Side-chain changes in a nanobody against a penicillinase repressor

A proline set within a helix, its ring lying among glutamate and glutamine side chains, marks the site considered here on the penicillinase repressor from Lachnospiraceae. The binder is a nanobody of 112 residues, numbered sequentially rather than by an antibody scheme. All structures and effects on binding described here are computed predictions, and none has been measured.

Target sequence: MKELHELTKSELEIMKILWQADHDLLLSEILPLIEQKFNKSWKRQTVSTFLSHLIEKGVATSYRKGRYFYYRAIVTEDSYKLNEINNTVNFWCNGSVKNLISALCDQEKLSISQTEKIERILDELDN

Starting nanobody: EVQLVESGGGLVQAGGSLRLSCVASGIISDKNVMAWYRQPPGNERDWVATIYDDRTDYADSVKGRFTVSRDNAKNTLYLQMNSLEPEDTATYYCWDYDRNIWGQGTLVTVSS

Predicted structure:
């Protein structure tokens, strides 16, 4: 799986707007959508700069139609989510899904029986 | 099951006016981002206008001639089109971002 660039919170907010739309969006549409969904009143140039960064990072693209630029995502939301989960496991769990699941199970106060069953299953996956 | 239905299109001479309506089958409010698009014959859909709360924005080609508005009590979005030109000939669509749906369109033909 190709590793994707990490997005800032503001960049991810713009990507969520692009992912929800069923068609390519103009900057004039993205501006009010950011305010509606994220309660931010960014100026046109600010959003244009964020879009340029997203294009440079390879998660969005633009094209010109008449006098306007249209924007769309070129990485699916599901693909981005999977990449973020993998990065989290690699960084915090030393690349081990077993370590992630064990940490979550410790937090959930599972019974001894449930913990042993889960660990047996996880040991089978590692082997 | 939510639908948008456009109406008010027709044949009009250049310089004339039309008012398009888009009736939603669900409740709309000032918090909905809605837009008008148009598709000229043989071309792709082009953005015309957007409305959110009390703010509107327009394509340069229609600015000063077209006005978007809505009546939330009637669940209706309007496009008032004045000083129509032959280049405004298109099928006009309304769009609702939150529901991510389009209407079926209403044809506007502007003759010389």
């Amino acid at each position: 799986m190709k590793e994707l660039h990490e997005l800032t919170k503001s960049e991810l907010e713009i990507m969520k707007i692009l992912w929800q739309a069923d068609h390519d969006l103009l900057l004039s549409e993205i501006l009010p959508l950011i305010e509606q969904k994220f309660n931010k009143s960014w100026k046109r140039q600010t959003v244009s700069t964020f879009l340029s960064h997203l294009i440079e990072k390879g998660v969005a693209t633009s094209y010109r139609k008449g006098r306007y630029f249209y924007y769309r995502a070129i990485v699916t939301e599901d693909s981005y989510k999977l990449n973020e989960i993998n990065n989290t496991v690699n960084f915090w769990c030393n690349g081990s899904v077993k370590n992630l699941i064990s940490a979550l199970c410790d937090q959930e106060k599972l019974s001894i029986s449930q913990t042993e069953k889960i660990e047996r299953i996880l040991d089978e996956l590692d082997n | 099951e939510v639908q948008l239905v456009e109406s008010g299109g027709g044949l009009v001479q250049a310089g004339g006016s039309l008012r398009l309506s888009c009736v939603a089958s669900g409740i709309i409010s000032d918090k909905n981002v809605m837009a008008w698009y148009r598709q000229p014959p043989g071309n792709e859909r082009d953005w015309v206008a957007t409305i959110y709360d009390d703010r509107t924005d327009y394509a340069d080609s229609v600015k000063g001639r077209f006005t978007v508005s809505r009546d939330n009590a009637k669940n209706t979005l309007y496009l008032q089109m004045n000083s129509l030109e032959p280049e405004d000939t298109a099928t006009y669509y309304c769009w609702d971002y939150d529901r991510n749906i389009w209407g079926q369109g209403t044809l506007v033909t502007v003759s010389s």

In the starting model, the binder's CDR3 loop lies against target residues Gln20 to His23 and reaches Ile17 and Leu33. CDR1 and CDR2 meet the target helix carrying Pro32, Glu35 and Gln36, while the framework contacts target residues including His23, Glu29 and Lys65. Each variant makes one change to the baseline, the best design so far.

The first variant has tryptophan in place of Asp57, a CDR2 residue that hydrogen-bonds to the target's Ser28. Its predicted affinity increases, and it becomes the baseline. Trp57 rests against target Pro32, as the binder's Thr50 now does, while its Tyr52 leaves that proline and backbone hydrogen bonds to target Lys65 and Tyr68 disappear. Covering the nonpolar proline with a broad aromatic ring probably outweighs the polar contacts given up.

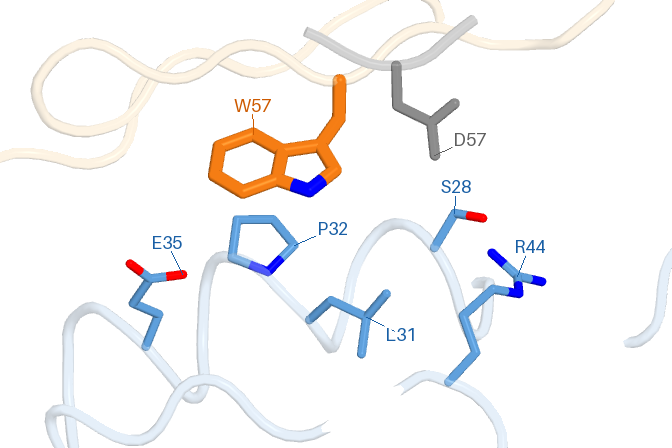
Tryptophan (orange) in place of Asp57 (gray), with target residues Ser28, Leu31, Pro32 and Glu35 in blue. Each close-up shows one of several predicted models, with close polar atoms joined by dashes; the discussion ignores those that don't recur across predictions.

In CDR3, aspartate in place of Asn100 alters a residue that hydrogen-bonds to the target backbone at Gln20 and Asp22 and lies against Asp22. The computed effect on binding is strongly negative, and no reliable binding position emerges. Aspartate cannot donate hydrogen bonds as the amide does, and its charge would sit beside target Asp22; either could explain the loss.

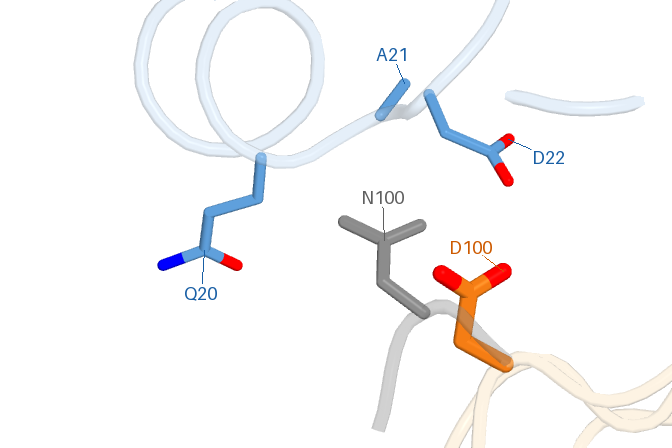
Aspartate in place of Asn100, with target Gln20, Ala21 and Asp22.

Tyrosine in place of Arg55 changes a CDR2 residue that lies along the target's Glu35 and forms a salt bridge with it. Should the binder carry this change, its affinity is expected to fall, so arginine stays. The tyrosine only grazes Glu35, which suggests that a neutral ring offers little in exchange for the paired charges.

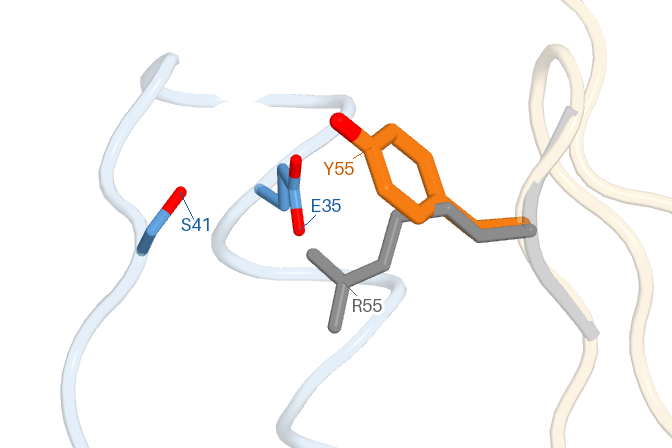
Tyrosine in place of Arg55, with target Glu35 and Ser41.

Leucine in place of Tyr97 alters a CDR3 residue that contacts the target's Gln20 and Leu33 and hydrogen-bonds to Gln20. This binder is predicted to be far looser than the baseline, and its placement on the target is uncertain. Leucine is hydrophobic, but it probably lacks the reach and flat face needed between these residues.

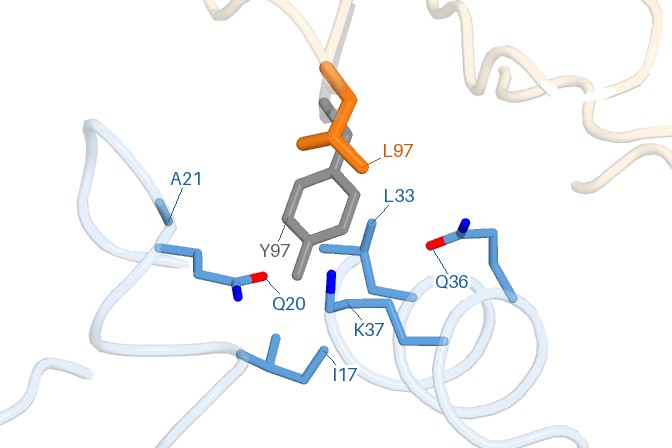
Leucine in place of Tyr97, with target Ile17, Gln20, Ala21 and Leu33.

Phenylalanine in place of Tyr97 removes just the hydroxyl from that same ring beside target Gln20 and Leu33. The variant's modelled affinity increases, and Phe97 joins Trp57 in the baseline. The ring still meets Gln20 and Leu33 and now touches Gln36, although the hydrogen bonds to Gln20 are gone. The ring therefore seems to be the useful part, and in this setting it may seat better without the hydroxyl.

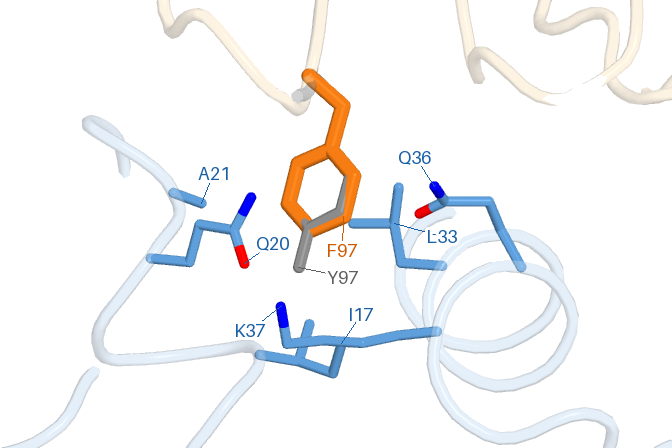
Phenylalanine in place of Tyr97, with target Ile17, Gln20, Leu33 and Gln36.

In CDR2, glutamate in place of Tyr52 replaces a ring that leans on the target's Glu35 and Gln36. Computed against the baseline, the change is sharply unfavorable for binding. The model finds no dependable arrangement of the complex. Repulsion is a plausible cause, since the new carboxylate would lie near that of Glu35.

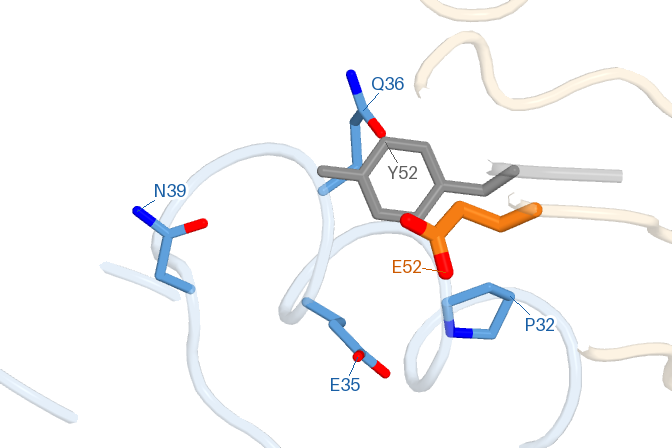
Glutamate in place of Tyr52, with target Pro32, Glu35 and Gln36.

Arginine in place of Val33 changes a CDR1 residue that sits against the target's Leu33 and Gln36. With this change, affinity is expected to fall steeply, and the binder cannot be placed with confidence. A long, charged side chain is probably hard to accommodate where compact valine meets a leucine.

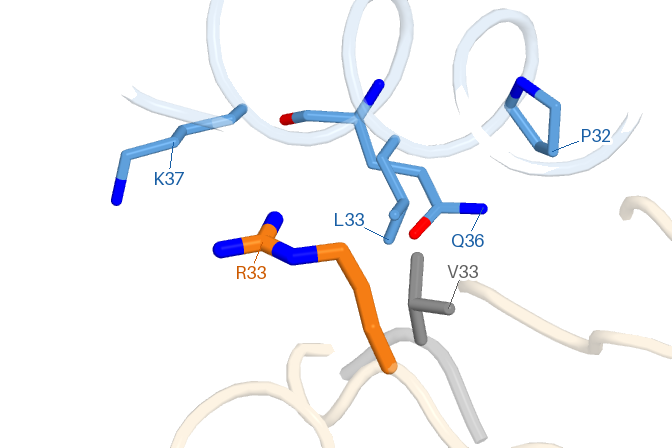
Arginine in place of the binder's Val33, with target Pro32, Leu33, Gln36 and Lys37.

Isoleucine in place of Phe97 exchanges the ring touching target Gln20, Leu33 and Gln36 for a branched aliphatic group. The prediction is a much looser binder than the baseline, with no trustworthy model of its contacts. Together with the leucine variant, this suggests that hydrophobicity alone is insufficient at position 97 and that shape matters.

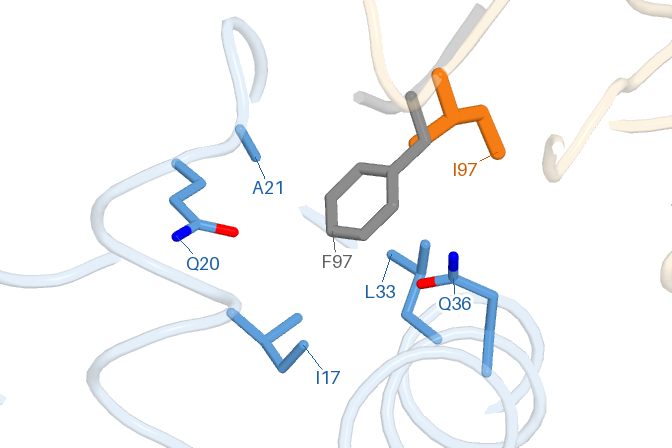
Isoleucine in place of Phe97, with target Ile17, Gln20, Leu33 and Gln36.

Glutamine in place of Phe97 presents an amide to the ring's target neighbors, Gln20, Leu33 and Gln36. The variant's predicted affinity decreases greatly, and its position on the target is unresolved. Any hydrogen bonds that the flexible amide might offer apparently cannot replace the packing of a rigid ring.

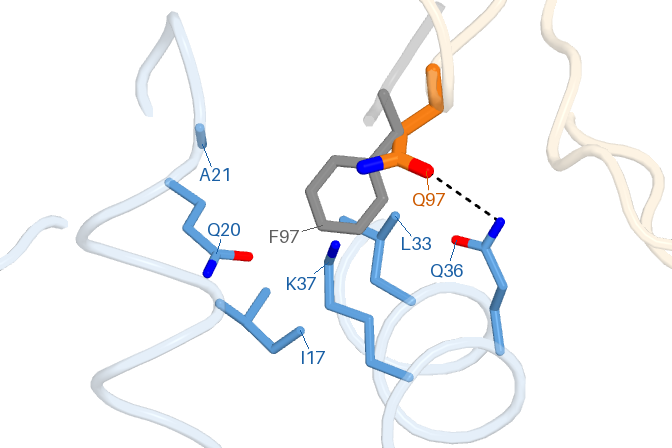
Glutamine in place of Phe97, with target Gln20, Leu33, Gln36 and Lys37.

Aspartate in place of Tyr52 puts a short acidic residue where the ring meets target Glu35 and Gln36. The computed outcome is strongly negative for binding. Asp52 keeps contact with Gln36 alone. The binder's Trp95 gains target Ala21, and Phe97 gains Lys37 and a backbone hydrogen bond to Gln20, but Trp47 loses target Leu26, and Phe97 and Asp98 both lose Gln36. As with glutamate, negative charge near Glu35 is the likely difficulty.

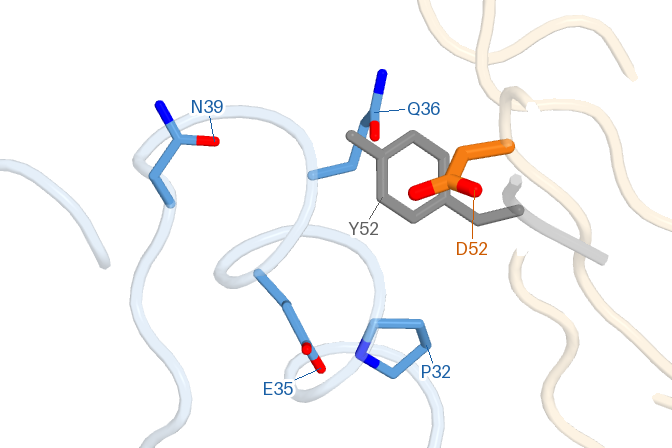
Aspartate in place of Tyr52, with target Pro32, Glu35 and Gln36.

Phenylalanine in place of Trp57 sets a different aromatic group where the indole covers target Pro32. Should the binder carry it, predicted affinity falls, so tryptophan is retained. Phe57 still lies against the proline, while the binder's Phe97 loses contact with target Gln36. The smaller ring probably buries less of the surface around Pro32.

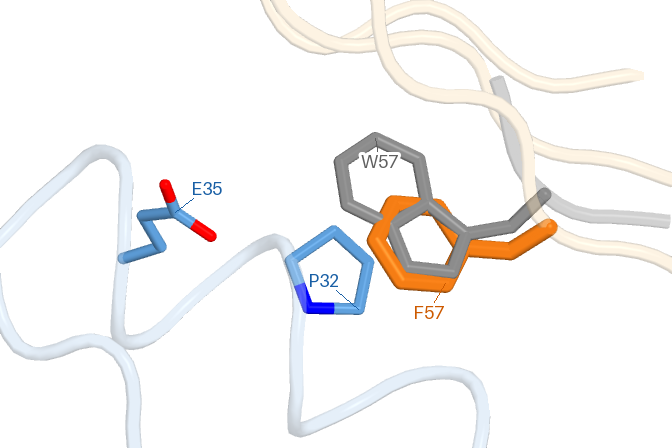
Phenylalanine in place of Trp57, with target Pro32 and Glu35.

Phenylalanine in place of Asn100 substitutes a ring for the amide that hydrogen-bonds to the target backbone at Gln20 and Asp22. This binder is modelled as far looser than the baseline and has no well-defined position on the target. Because phenylalanine is neutral, charge cannot explain both losses at position 100. The missing hydrogen-bond donor is a likelier common cause, perhaps compounded here by bulk.

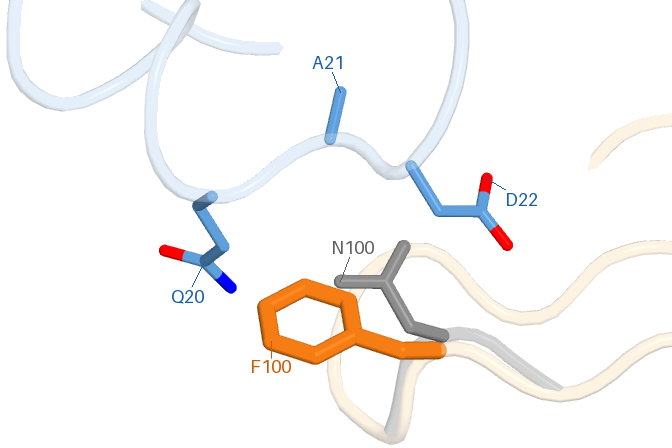
Phenylalanine in place of Asn100, laid onto the baseline's pose, with target Gln20, Ala21 and Asp22.

Aspartate in place of Val33 brings a carboxylate to the binder position that contacts target Leu33 and Gln36. The variant's computed affinity drops sharply, and no credible complex results. Aspartate is close to valine in size, so this result and that for arginine suggest a nonpolar contact that tolerates charge of either sign poorly.

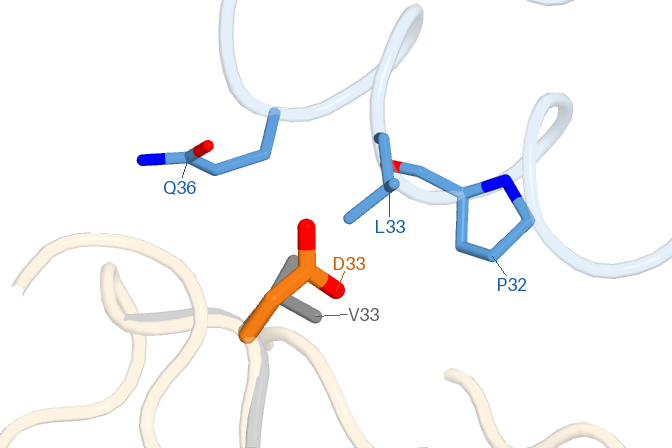
Aspartate in place of the binder's Val33, laid onto the baseline's pose, with target Pro32, Leu33 and Gln36.

Histidine in place of Phe97 offers another aromatic ring at the contact with target Gln20, Leu33 and Gln36. Relative to the baseline, the predicted effect on binding is strongly negative. His97 retains only Leu33. The binder's Trp57 gains target Leu31, but Asn100 loses its hydrogen bonds to the target backbone and Trp102 no longer rests on target His23. A smaller, more polar ring may fail to hold the neighboring stretch of the binder in position.

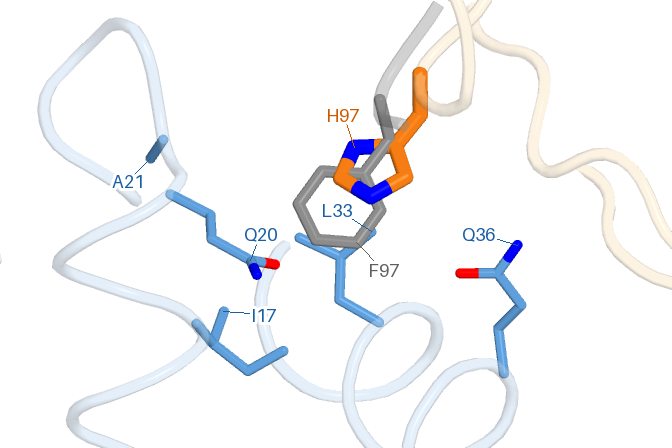
Histidine in place of Phe97, with target Ile17, Gln20, Leu33 and Gln36.

Threonine in place of Tyr52 puts a small, neutral side chain where the ring touches target Glu35 and Gln36. With this change, affinity is expected to rise, and Thr52 enters the baseline. It contacts target Pro32 and Gln36. The binder's Asp53 now lies against Gln36 and makes a backbone hydrogen bond to it, and Lys31 makes one to target Lys37, while Phe97 and Asp98 give up Gln36. Threonine may let CDR1 and CDR2 settle closer to the helix without bringing a negative charge toward Glu35.

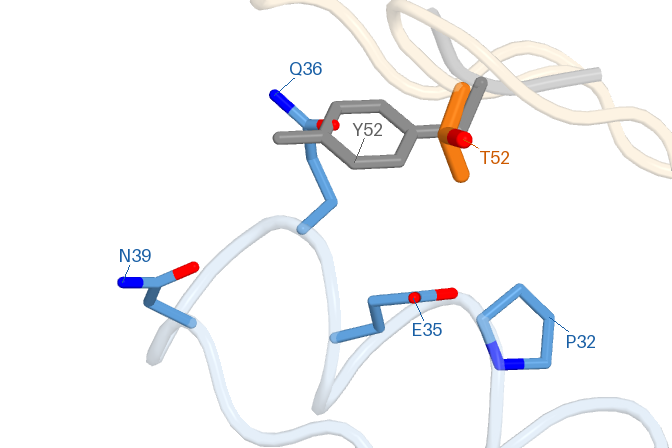
Threonine in place of Tyr52, with target Pro32, Glu35 and Gln36.

Tyrosine in place of Phe97 restores the hydroxyl to a residue that now contacts target Ile17, Gln20, Ala21, Leu33 and Lys37, with a backbone hydrogen bond to Gln20. Predicted binding is on par with the baseline, which keeps phenylalanine. Tyrosine preserves these contacts and adds a hydrogen bond to the backbone of Ile17, which may only repay the cost of taking the hydroxyl out of water. The earlier advantage of phenylalanine thus seems to depend on the surrounding interface.

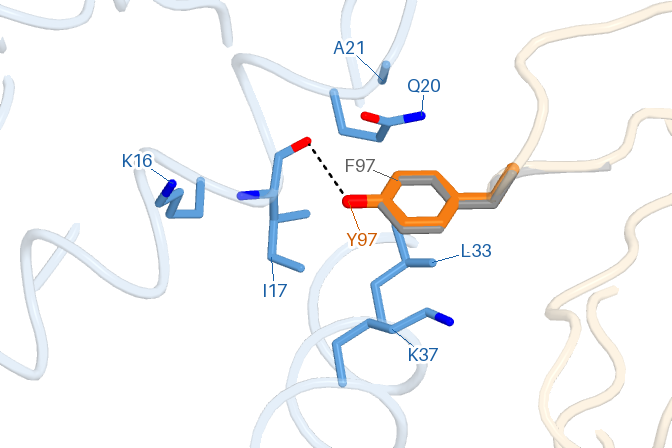
Tyrosine in place of Phe97, with target Ile17, Gln20, Ala21, Leu33 and Lys37.

Aspartate in place of Asn100 recurs on the Thr52 baseline, where the asparagine touches target Ala21 and Asp22 and hydrogen-bonds to the backbone of Gln20 and Asp22. The variant's predicted affinity again decreases greatly, leaving its placement in doubt. The preference for a neutral hydrogen-bond donor here appears to survive the changes elsewhere.

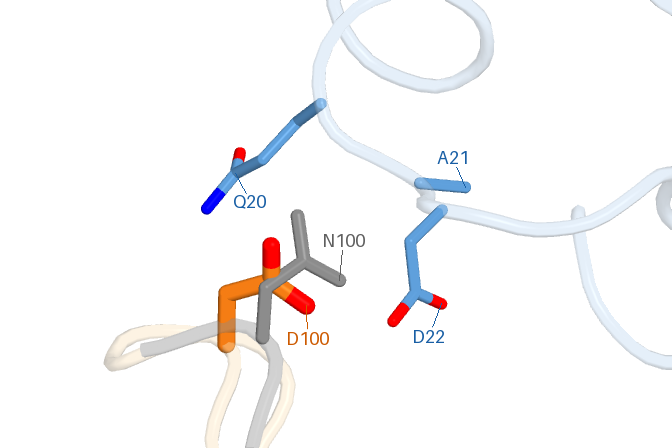
Aspartate in place of Asn100, with target Gln20, Ala21 and Asp22.

In CDR1, threonine in place of Asp30 alters a residue that only brushes the target's Gln36. The computed effect on binding is about neutral, and the baseline keeps aspartate. Threonine makes the same marginal contact, so this position probably lies too near the edge of the interface for the exchange to matter.

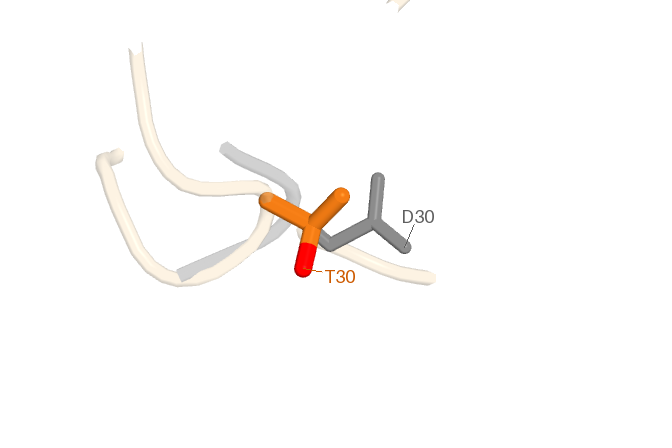
Threonine in place of Asp30, with no target residue near enough to be drawn.

The best design overall carries threonine in place of Tyr52, tryptophan in place of Asp57 and phenylalanine in place of Tyr97. It is predicted to bind far better than the starting nanobody, and its interface is modelled with confidence.

Final nanobody: EVQLVESGGGLVQAGGSLRLSCVASGIISDKNVMAWYRQPPGNERDWVATITDDRTWYADSVKGRFTVSRDNAKNTLYLQMNSLEPEDTATYYCWDFDRNIWGQGTLVTVSS

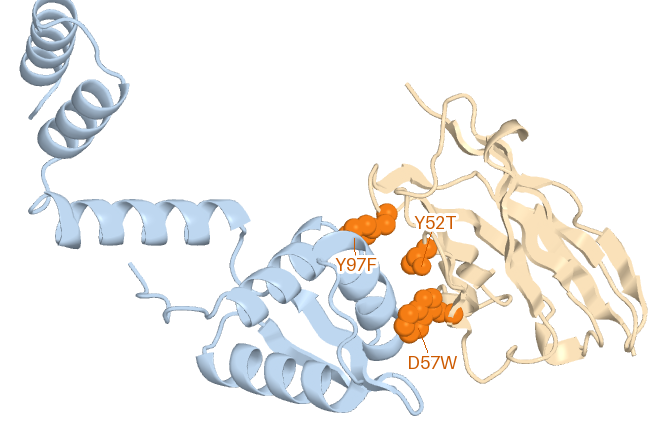
The whole final complex, with the target in pale blue, the binder in pale orange and the side chains that differ from the start as orange spheres.

Against this target, the predictions favor a six-membered aromatic ring at binder position 97, among target Ile17, Gln20, Ala21, Leu33 and Lys37, with phenylalanine matching or exceeding tyrosine. They favor asparagine at position 100 for hydrogen bonding to the target backbone at Gln20 and Asp22. Along the target helix, they favor a compact nonpolar valine at position 33 against Leu33, a small neutral threonine at 52 against Pro32 and Gln36, arginine at 55 paired with Glu35, and a broad tryptophan at 57 over Leu31 and Pro32. The binder's framework residues Tyr37, Glu44, Asp46, Trp47 and Trp102 also contact the target in the final model, although no variant tests their contribution.

The predictions disfavor acidic residues at binder positions 52 and 100, near the target's Glu35 and Asp22 respectively, as well as charge at 33, a bulky ring at 100, and aliphatic, amide or histidine side chains at 97. Smaller predicted losses follow from shrinking the ring at 57 or giving up the salt bridge at 55.